Scientist: The target is Abm4_0013, a UPF0254 protein from Methanobacteriales. Its binding site is mostly loops, rich in charged residues, and the binder is a helical miniprotein of 87 residues.

The target sequence is: MIRIATAECFTHGKIGREIHALAQSYEGNFGRDYIKNPKEFGDFDYNDIGLVCGLFIPTIDAVKTVLQVENPPEPKTLIKGIKVYDEEGDKKVSKIMAEAVKNITDSDIAIGTTAGIGRGGICILTDDYSIVTTTDVFSDLRENNSEELYNRQEDGIRKALRILLYLLNNDFKSIEDMDNVSIEKI

The starting binder is: SLQDLEDLEKLADIKEVLEELLEEFLENLDNNEVLEEILQRLAGDVSDAIDEIKNPQIKQAAMRAMVQYGNTMEKLRAAAKAARAAQ

Backbone model:
């Protein structure tokens, strides 16, 4: 069984919830029905995945105490303890969060997400690869515009799940064809 | 107030930078590395300039403009990619 864990900020834990629904074959507004694109599912047997832990970690304090990250990059600012980075910081911290939750849970695949100013950061991490990207939606957490933040959130959830599905099917070509995706071999 | 006049000037300057970044973006639609750099500068340099604005309504207007330009750039990139794929 492939063990998956998530440490999420701007995606509010929904990536983890959708992975759990996919692994458990939940129907309705979950998993396959949420993702909708049957081509991305490929031939992989989704009974072979399980969510170990899905964490919603919005604050810098929780990154330090729950994820046990000693020296996270200093945020540009804080909103009620919620970390706000620029886009480069978001990419870096998403990877730090994925690394931390993978180590704590001893998972095979980990996903980290955070978004402040810009397109945010998304990391999908395995033993062999670090995949880092952004959403395709530009927003600013400081603007406090719920519709724009929701649009970035939805784009991020769907993009992270799409990359996970490609990864489970060994479809690295589709991942590489995405514009702003960086794949680093560990 | 004098501070509000200074903040309005900062907003005008930010909008001019946004126009310049969009023009550079349009000139480089076939160069994804340059497009990524422009988007990163938007989230970094322009957002830093917005932080210097004190009046909250003027700051909000500047952030809205930045977000609108960033999303316009993403839509243009997607359209350019689709046009290339159709060839």
């Amino acid at each position: 069984m492939i063990r998956i864990a998530t440490a999420e900020c701007f995606t509010h834990g929904k990536i983890g919830r959708e992975i759990h629904a996919l692994a458990q074959s939940y129907e309705g507004n979950f998993g396959r029905d949420y993702i909708k694109n049957p081509k991305e599912f490929g031939d992989f047997d989704y009974n072979d995945i399980g969510l170990v832990c899905g964490l919603f970690i919005p604050t810098i304090d929780a990154v330090k105490t729950v994820l046990q990250v000693e020296n996270p990059p200093e945020p540009k600012t804080l909103i009620k303890g919620i970390k706000v980075y620029d886009e480069e910081g978001d990419k870096k911290v998403s990877k730090i969060m994925a690394e931390a939750v993978k180590n704590i849970t001893d998972s095979d695949i980990a996903i980290g997400t955070t978004a402040g100013i810009g397109r945010g950061g998304i990391c999908i991490l395995t033993d062999d690869y670090s995949i880092v990207t952004t959403t395709d939606v530009f927003s600013d957490l400081r603007e406090n515009n719920s519709e724009e933040l929701y649009n970035r959130q939805e784009d991020g959830i769907r993009k992270a799940l799409r990359i996970l599905l490609y990864l489970l099917n060994n479809d690295f070509k589709s991942i590489e064809d995405m514009d702003n995706v960086s794949i680093e071999k560990i | 107030s004098l501070q509000d006049l200074e903040d309005l000037e900062k907003l005008a300057d930010i909008k001019e930078v946004l126009e310049e970044l969009l023009e550079e973006f349009l000139e480089n639609l076939d160069n994804n590395e340059v497009l990524e750099e422009i988007l990163q500068r938007l989230a970094g340099d322009v957002s830093d300039a917005i932080d210097e604005i004190k009046n909250p309504q003027i700051k909000q207007a500047a952030m809205r403009a930045m977000v609108q330009y960033g999303n316009t750039m993403e839509k243009l990139r997607a359209a350019a990619k689709a046009a290339r794929a159709a060839q």

How do they meet?

Colleague: All structures and binding effects here are computed predictions, not measurements. Binder helices 2 and 3 form the interface. Their L42, A43, M66, V67 and N71 gather around target F138. Binder E36 and E74 form salt bridges with target R119, D48 and D51 with target K76, and K81 with target D179. Each variant carries replacements in the parent, meaning the best binder so far.

Scientist: What does N32L/L42F do?

Colleague: It ranks far lower than the starting design, which stays the parent. Position 32 loses only a glancing contact with target D179. F42 lies against target F138 as leucine did, but binder V67 loses touch with that ring. The larger side chain may disturb the packing, though the replacements aren't tested separately.

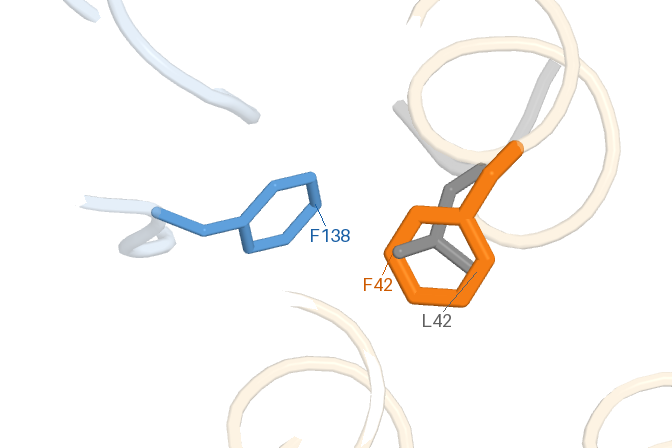
L42F beside target F138, with the old side chain gray, the new one orange and target residues blue. In every panel, a dashed line is a polar contact in that particular model; only those that persist from model to model count as bonds in the text.

Scientist: And L39W/N71V?

Colleague: The predicted effect is strongly negative. In the parent, L39 rests on target R119, while N71 touches target F138 and hydrogen-bonds to its backbone. Valine's side chain cannot make that bond, and tryptophan needs much more room than leucine. Either could matter, but the variant has no reliable modelled placement to inspect.

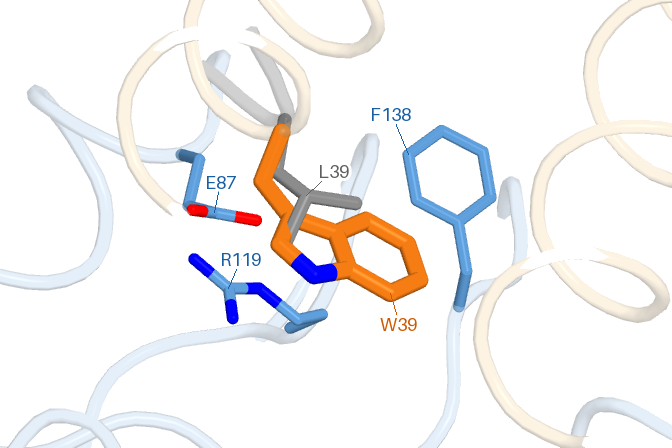
L39W with target E87, R119 and F138.

Scientist: How does L39Y/M63L fare?

Colleague: It is predicted to boost binding and becomes the parent. Y39 keeps the contact with target R119 and also reaches target F138, so its ring may usefully span the two. L63 lies against target R142 and E143, as methionine did. Binder S47 gains a hydrogen bond to target R142, and Q60 bonds to the backbone of target R142 and N144. Neither replacement can take sole credit.

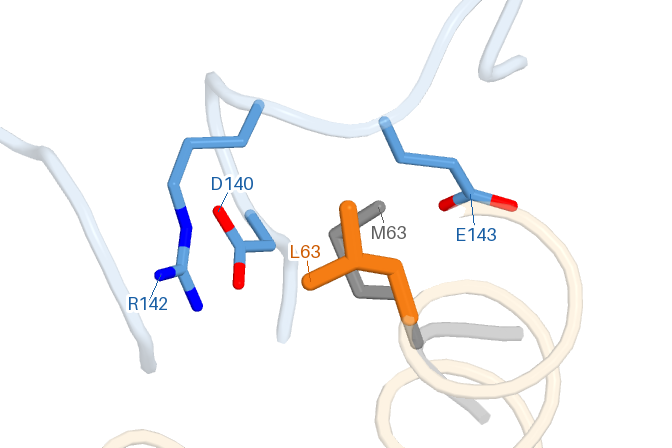
M63L with target D140, R142 and E143.

Scientist: What about G44R/K75A?

Colleague: Predicted affinity increases, and both replacements carry forward. G44 only grazed target K76, whereas R44 settles against target D86, in an acidic stretch that plausibly suits a positive side chain. Nearby, binder Q40 gains hydrogen bonds to target D86 and the backbone of target E87. Position 75 has no lasting target contact before or after.

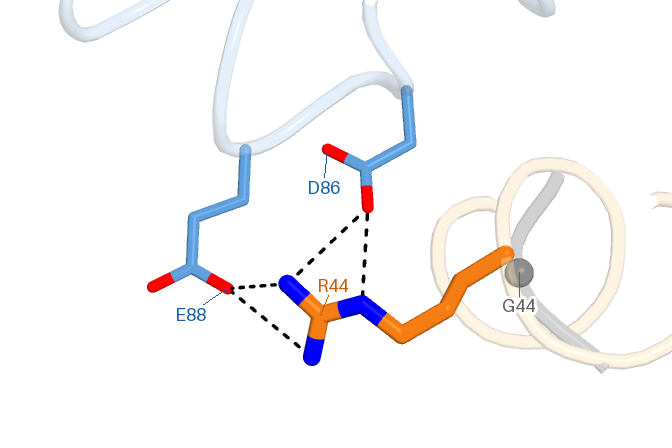
G44R with target D86 and E88.

Scientist: What happens with G70Y/K81R?

Colleague: That variant is far inferior by the score. The parent's G70 sits at the edge of target F138, and K81 pairs with target D179. Arginine keeps the charge, so I suspect tyrosine is too bulky for the glycine's place. Without a dependable predicted complex, that remains a guess.

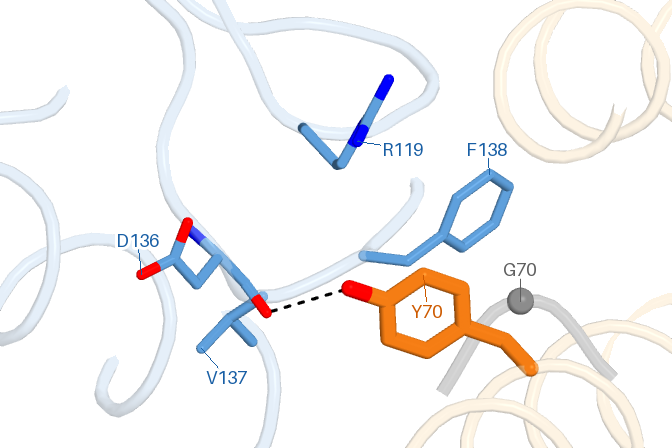
G70Y with target R119, D136, V137 and F138.

Scientist: And Q40A/R64Q?

Colleague: It ranks higher and becomes the parent. Q40 was hydrogen-bonded to target D86 and the backbone of target E87 and E88, while A40 hardly reaches that stretch. Q64 gives up arginine's salt bridge with target E143. These losses don't explain the improvement, although polar contacts in general can cost as much in shed water and lost flexibility as they return.

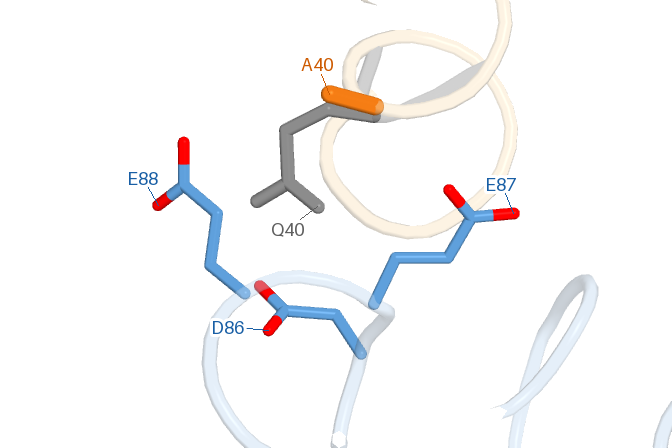
Q40A with target D86, E87 and E88.

Scientist: How about N71V/E74R?

Colleague: Predicted affinity decreases sharply. V71 loses the hydrogen bond and packing with target F138, touching target E148 instead. Reversing the charge at binder position 74 removes the salt bridge with target R119. R74 finds other partners in target D155, V137 and the D136 backbone, but these apparently don't compensate.

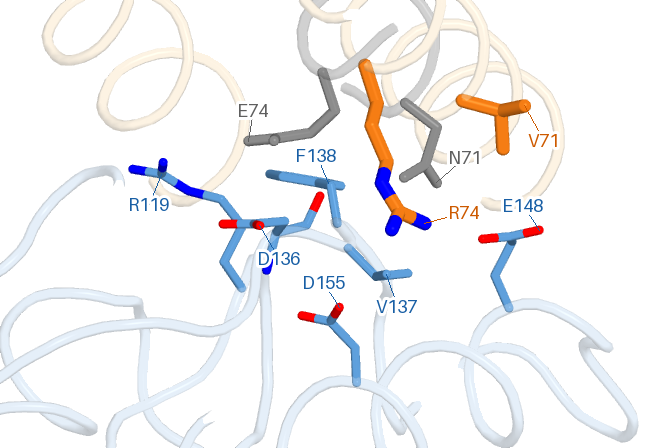
N71V/E74R with target R119, D136, V137, F138, E148 and D155.

Scientist: What does S47D/K81M do?

Colleague: It is predicted to diminish binding greatly. D47 trades serine's hydrogen bond to target R142 for salt bridges with target K76 and R142, but also brings negative charge close to target D140. M81 still touches target D179 but cannot pair with its charge. The repulsion, the lost pairing or both may outweigh the new bridges.

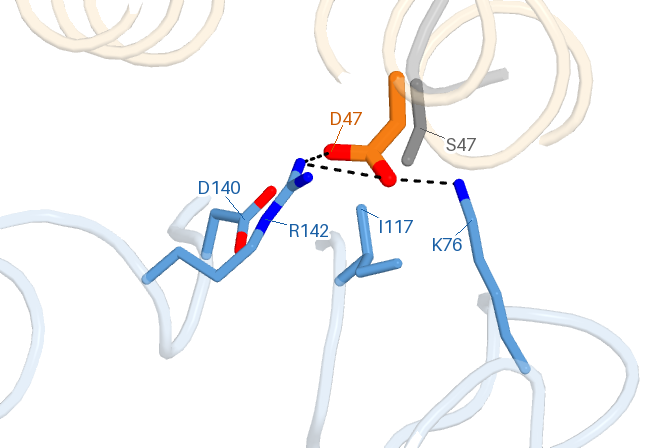
S47D with target K76, I117, D140 and R142.

Scientist: And D48E/N71Q?

Colleague: The predicted effect is negative. Each side chain grows by one carbon. E48 loses aspartate's salt bridge with target K76. Q71 keeps the bond to the target F138 backbone and adds one to target E148, but no longer packs against the phenylalanine. Binder Q60 also loses its bonds to the target backbone. Length seems to matter even when the chemistry is conserved.

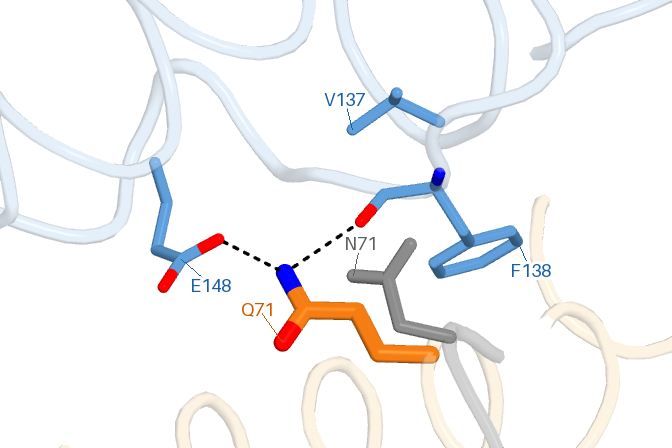
N71Q with target V137, F138 and E148.

Scientist: Where does E36D/Q60K land?

Colleague: It ranks far lower than the parent. E36 bridges target K91 and R119, while the shorter D36 keeps only the bridge to the arginine. K60 finds no stable partner, giving up glutamine's hydrogen bonds to target R142 and N144. Binder Y39 also slips off target F138, so several losses could contribute.

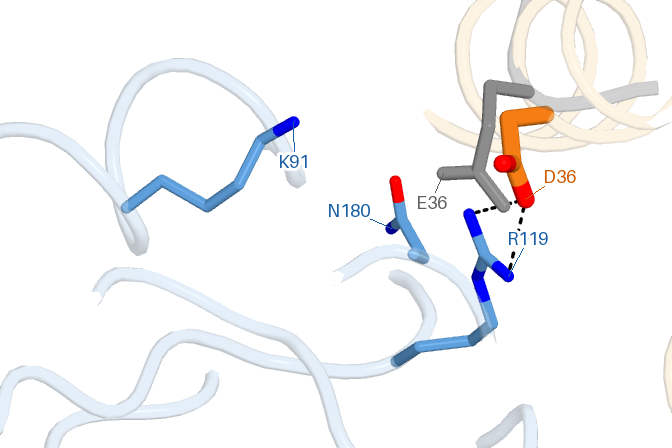
E36D with target K91, R119 and N180.

Scientist: What about D51Q/Q60S?

Colleague: There is a large decrease in predicted affinity. D51 formed salt bridges with target K76 and R142, and Q60 held the target loop at R142 and N144. Neither new residue keeps a consistent contact, and the binder shifts on the target. Together, the original residues may anchor this end of the interface.

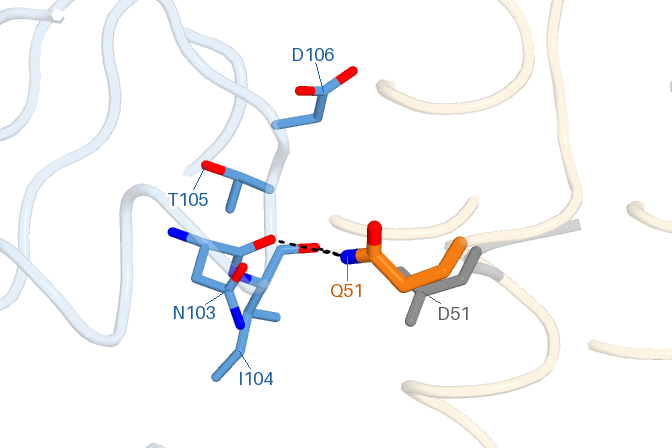
D51Q with target N103, I104, T105 and D106, the old binder laid onto the new pose.

Scientist: How does L42Y/K81Y fare?

Colleague: By the score, it is much inferior. Y42 still meets target F138, but binder Y39 loses that contact. Y81 only skims target D177 and D179, without lysine's salt bridge. As with L42F, a ring at position 42 coincides with another binder residue leaving target F138, which suggests crowding, though the lost charge could also matter.

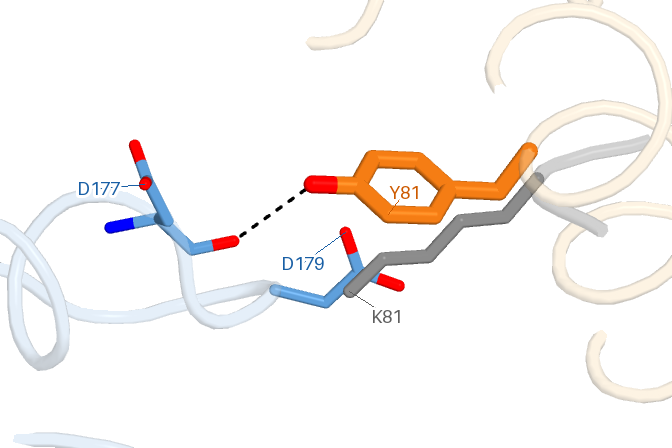
K81Y with target D177 and D179.

Scientist: And E36D/R44S?

Colleague: The predicted effect is large and negative. D36 again keeps the bridge to target R119 and loses the one to target K91, this time leaving target N180 too. S44 touches target D86 as arginine did, but offers no positive charge. Shorter reach and poorer charge matching are both plausible causes.

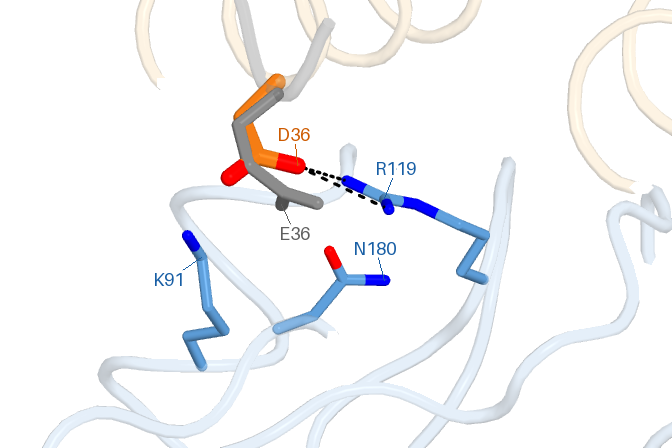
E36D with target K91, R119 and N180.

Scientist: What happens with E36Q/L63R?

Colleague: This pair is predicted to diminish binding. Q36 hydrogen-bonds to target R119 and N180 in place of glutamate's salt bridges. R63 keeps leucine's contact with target R142, but puts positive charge beside positive charge. Binder R77 gains salt bridges with target D136 and D179, apparently too little to offset those changes.

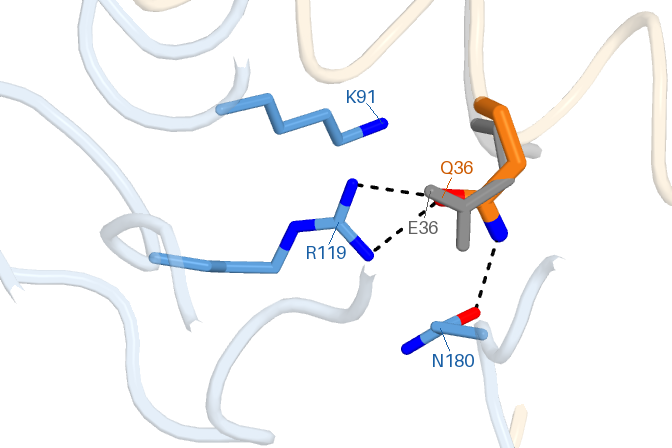
E36Q with target K91, R119 and N180.

Scientist: How about Y39R/E74H?

Colleague: It ranks much lower. R39 loses tyrosine's contact with target F138 and sets a like charge against target R119. H74 bonds to the backbone of target D136 but lacks glutamate's salt bridge with target R119. Both replacements probably make the binder less hospitable to that arginine.

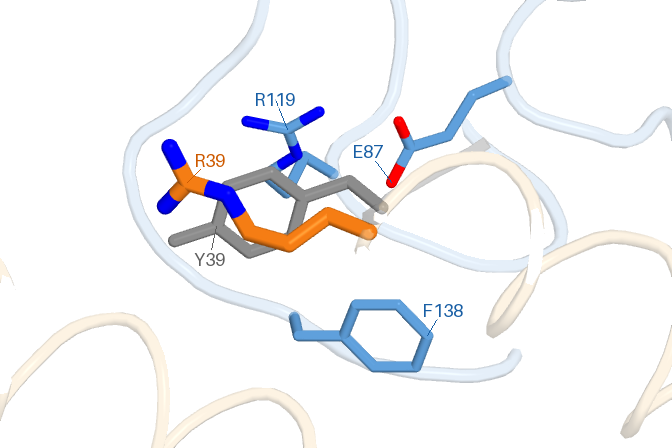
Y39R with target E87, R119 and F138.

Scientist: And Q60L/L63E?

Colleague: Predicted affinity is about unchanged, so the parent stays. L60 loses the hydrogen bonds to target R142 and N144, while E63 leaves target R142 and sits near the like charge of target D140. The contacts don't explain why this is tolerated. It does caution against blaming the earlier declines on losing binder Q60 alone.

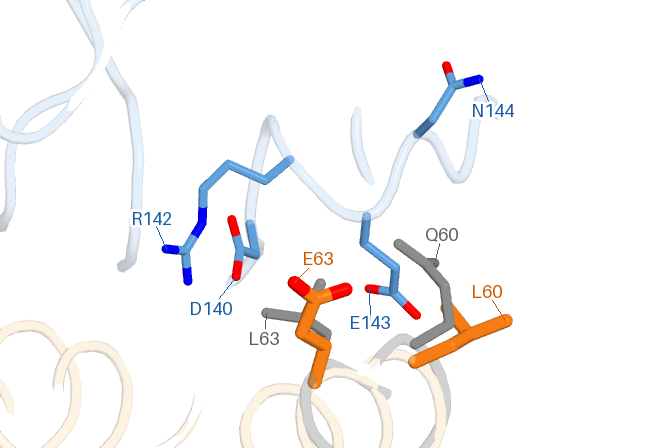
Q60L/L63E with target D140, R142, E143 and N144.

Scientist: Which design is best overall?

Colleague: The one carrying L39Y/Q40A/G44R/M63L/R64Q/K75A. It ranks far higher than the start, and its interface is predicted with confidence.

Its sequence is: SLQDLEDLEKLADIKEVLEELLEEFLENLDNNEVLEEIYARLARDVSDAIDEIKNPQIKQAALQAMVQYGNTMEALRAAAKAARAAQ

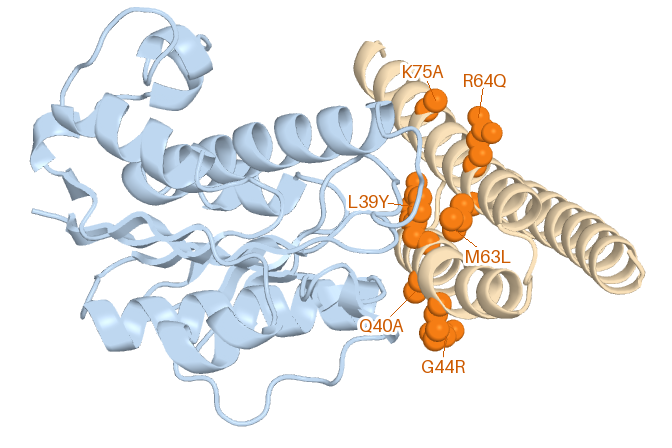
The whole final complex, with the target pale blue, the binder pale orange and side chains that differ from the start as orange spheres.

Scientist: So what does this target want from a binder?

Colleague: The replacements come in pairs, so preferences at single positions are inferences. The predictions favor a close, uncrowded fit around target F138: leucine at binder position 42, methionine at 66, asparagine at 71 to bond with the target backbone, and tyrosine at 39 to reach target R119 as well. The binder's small A43 and S47 cover target I117.

Around that center, they favor matched charges of suitable length. Binder E36 spans target K91 and R119, E74 also pairs with target R119, D48 meets target K76, D51 joins target K76 and R142, and K81 pairs with target D179. Binder R44 against target D86 and L63 against target R142 complete the fit. Binder Q60's hydrogen bonds look dispensable in at least one setting, as do the original polar contacts at 40 and 64.

The predictions disfavor variants with rings at binder positions 42 or 70, tryptophan at 39, positive charge beside target R119 or R142, or aspartate at 47. They also favor leaving binder N71 and the salt-bridging residues as they are, since even conservative replacements there accompany weaker predicted binding.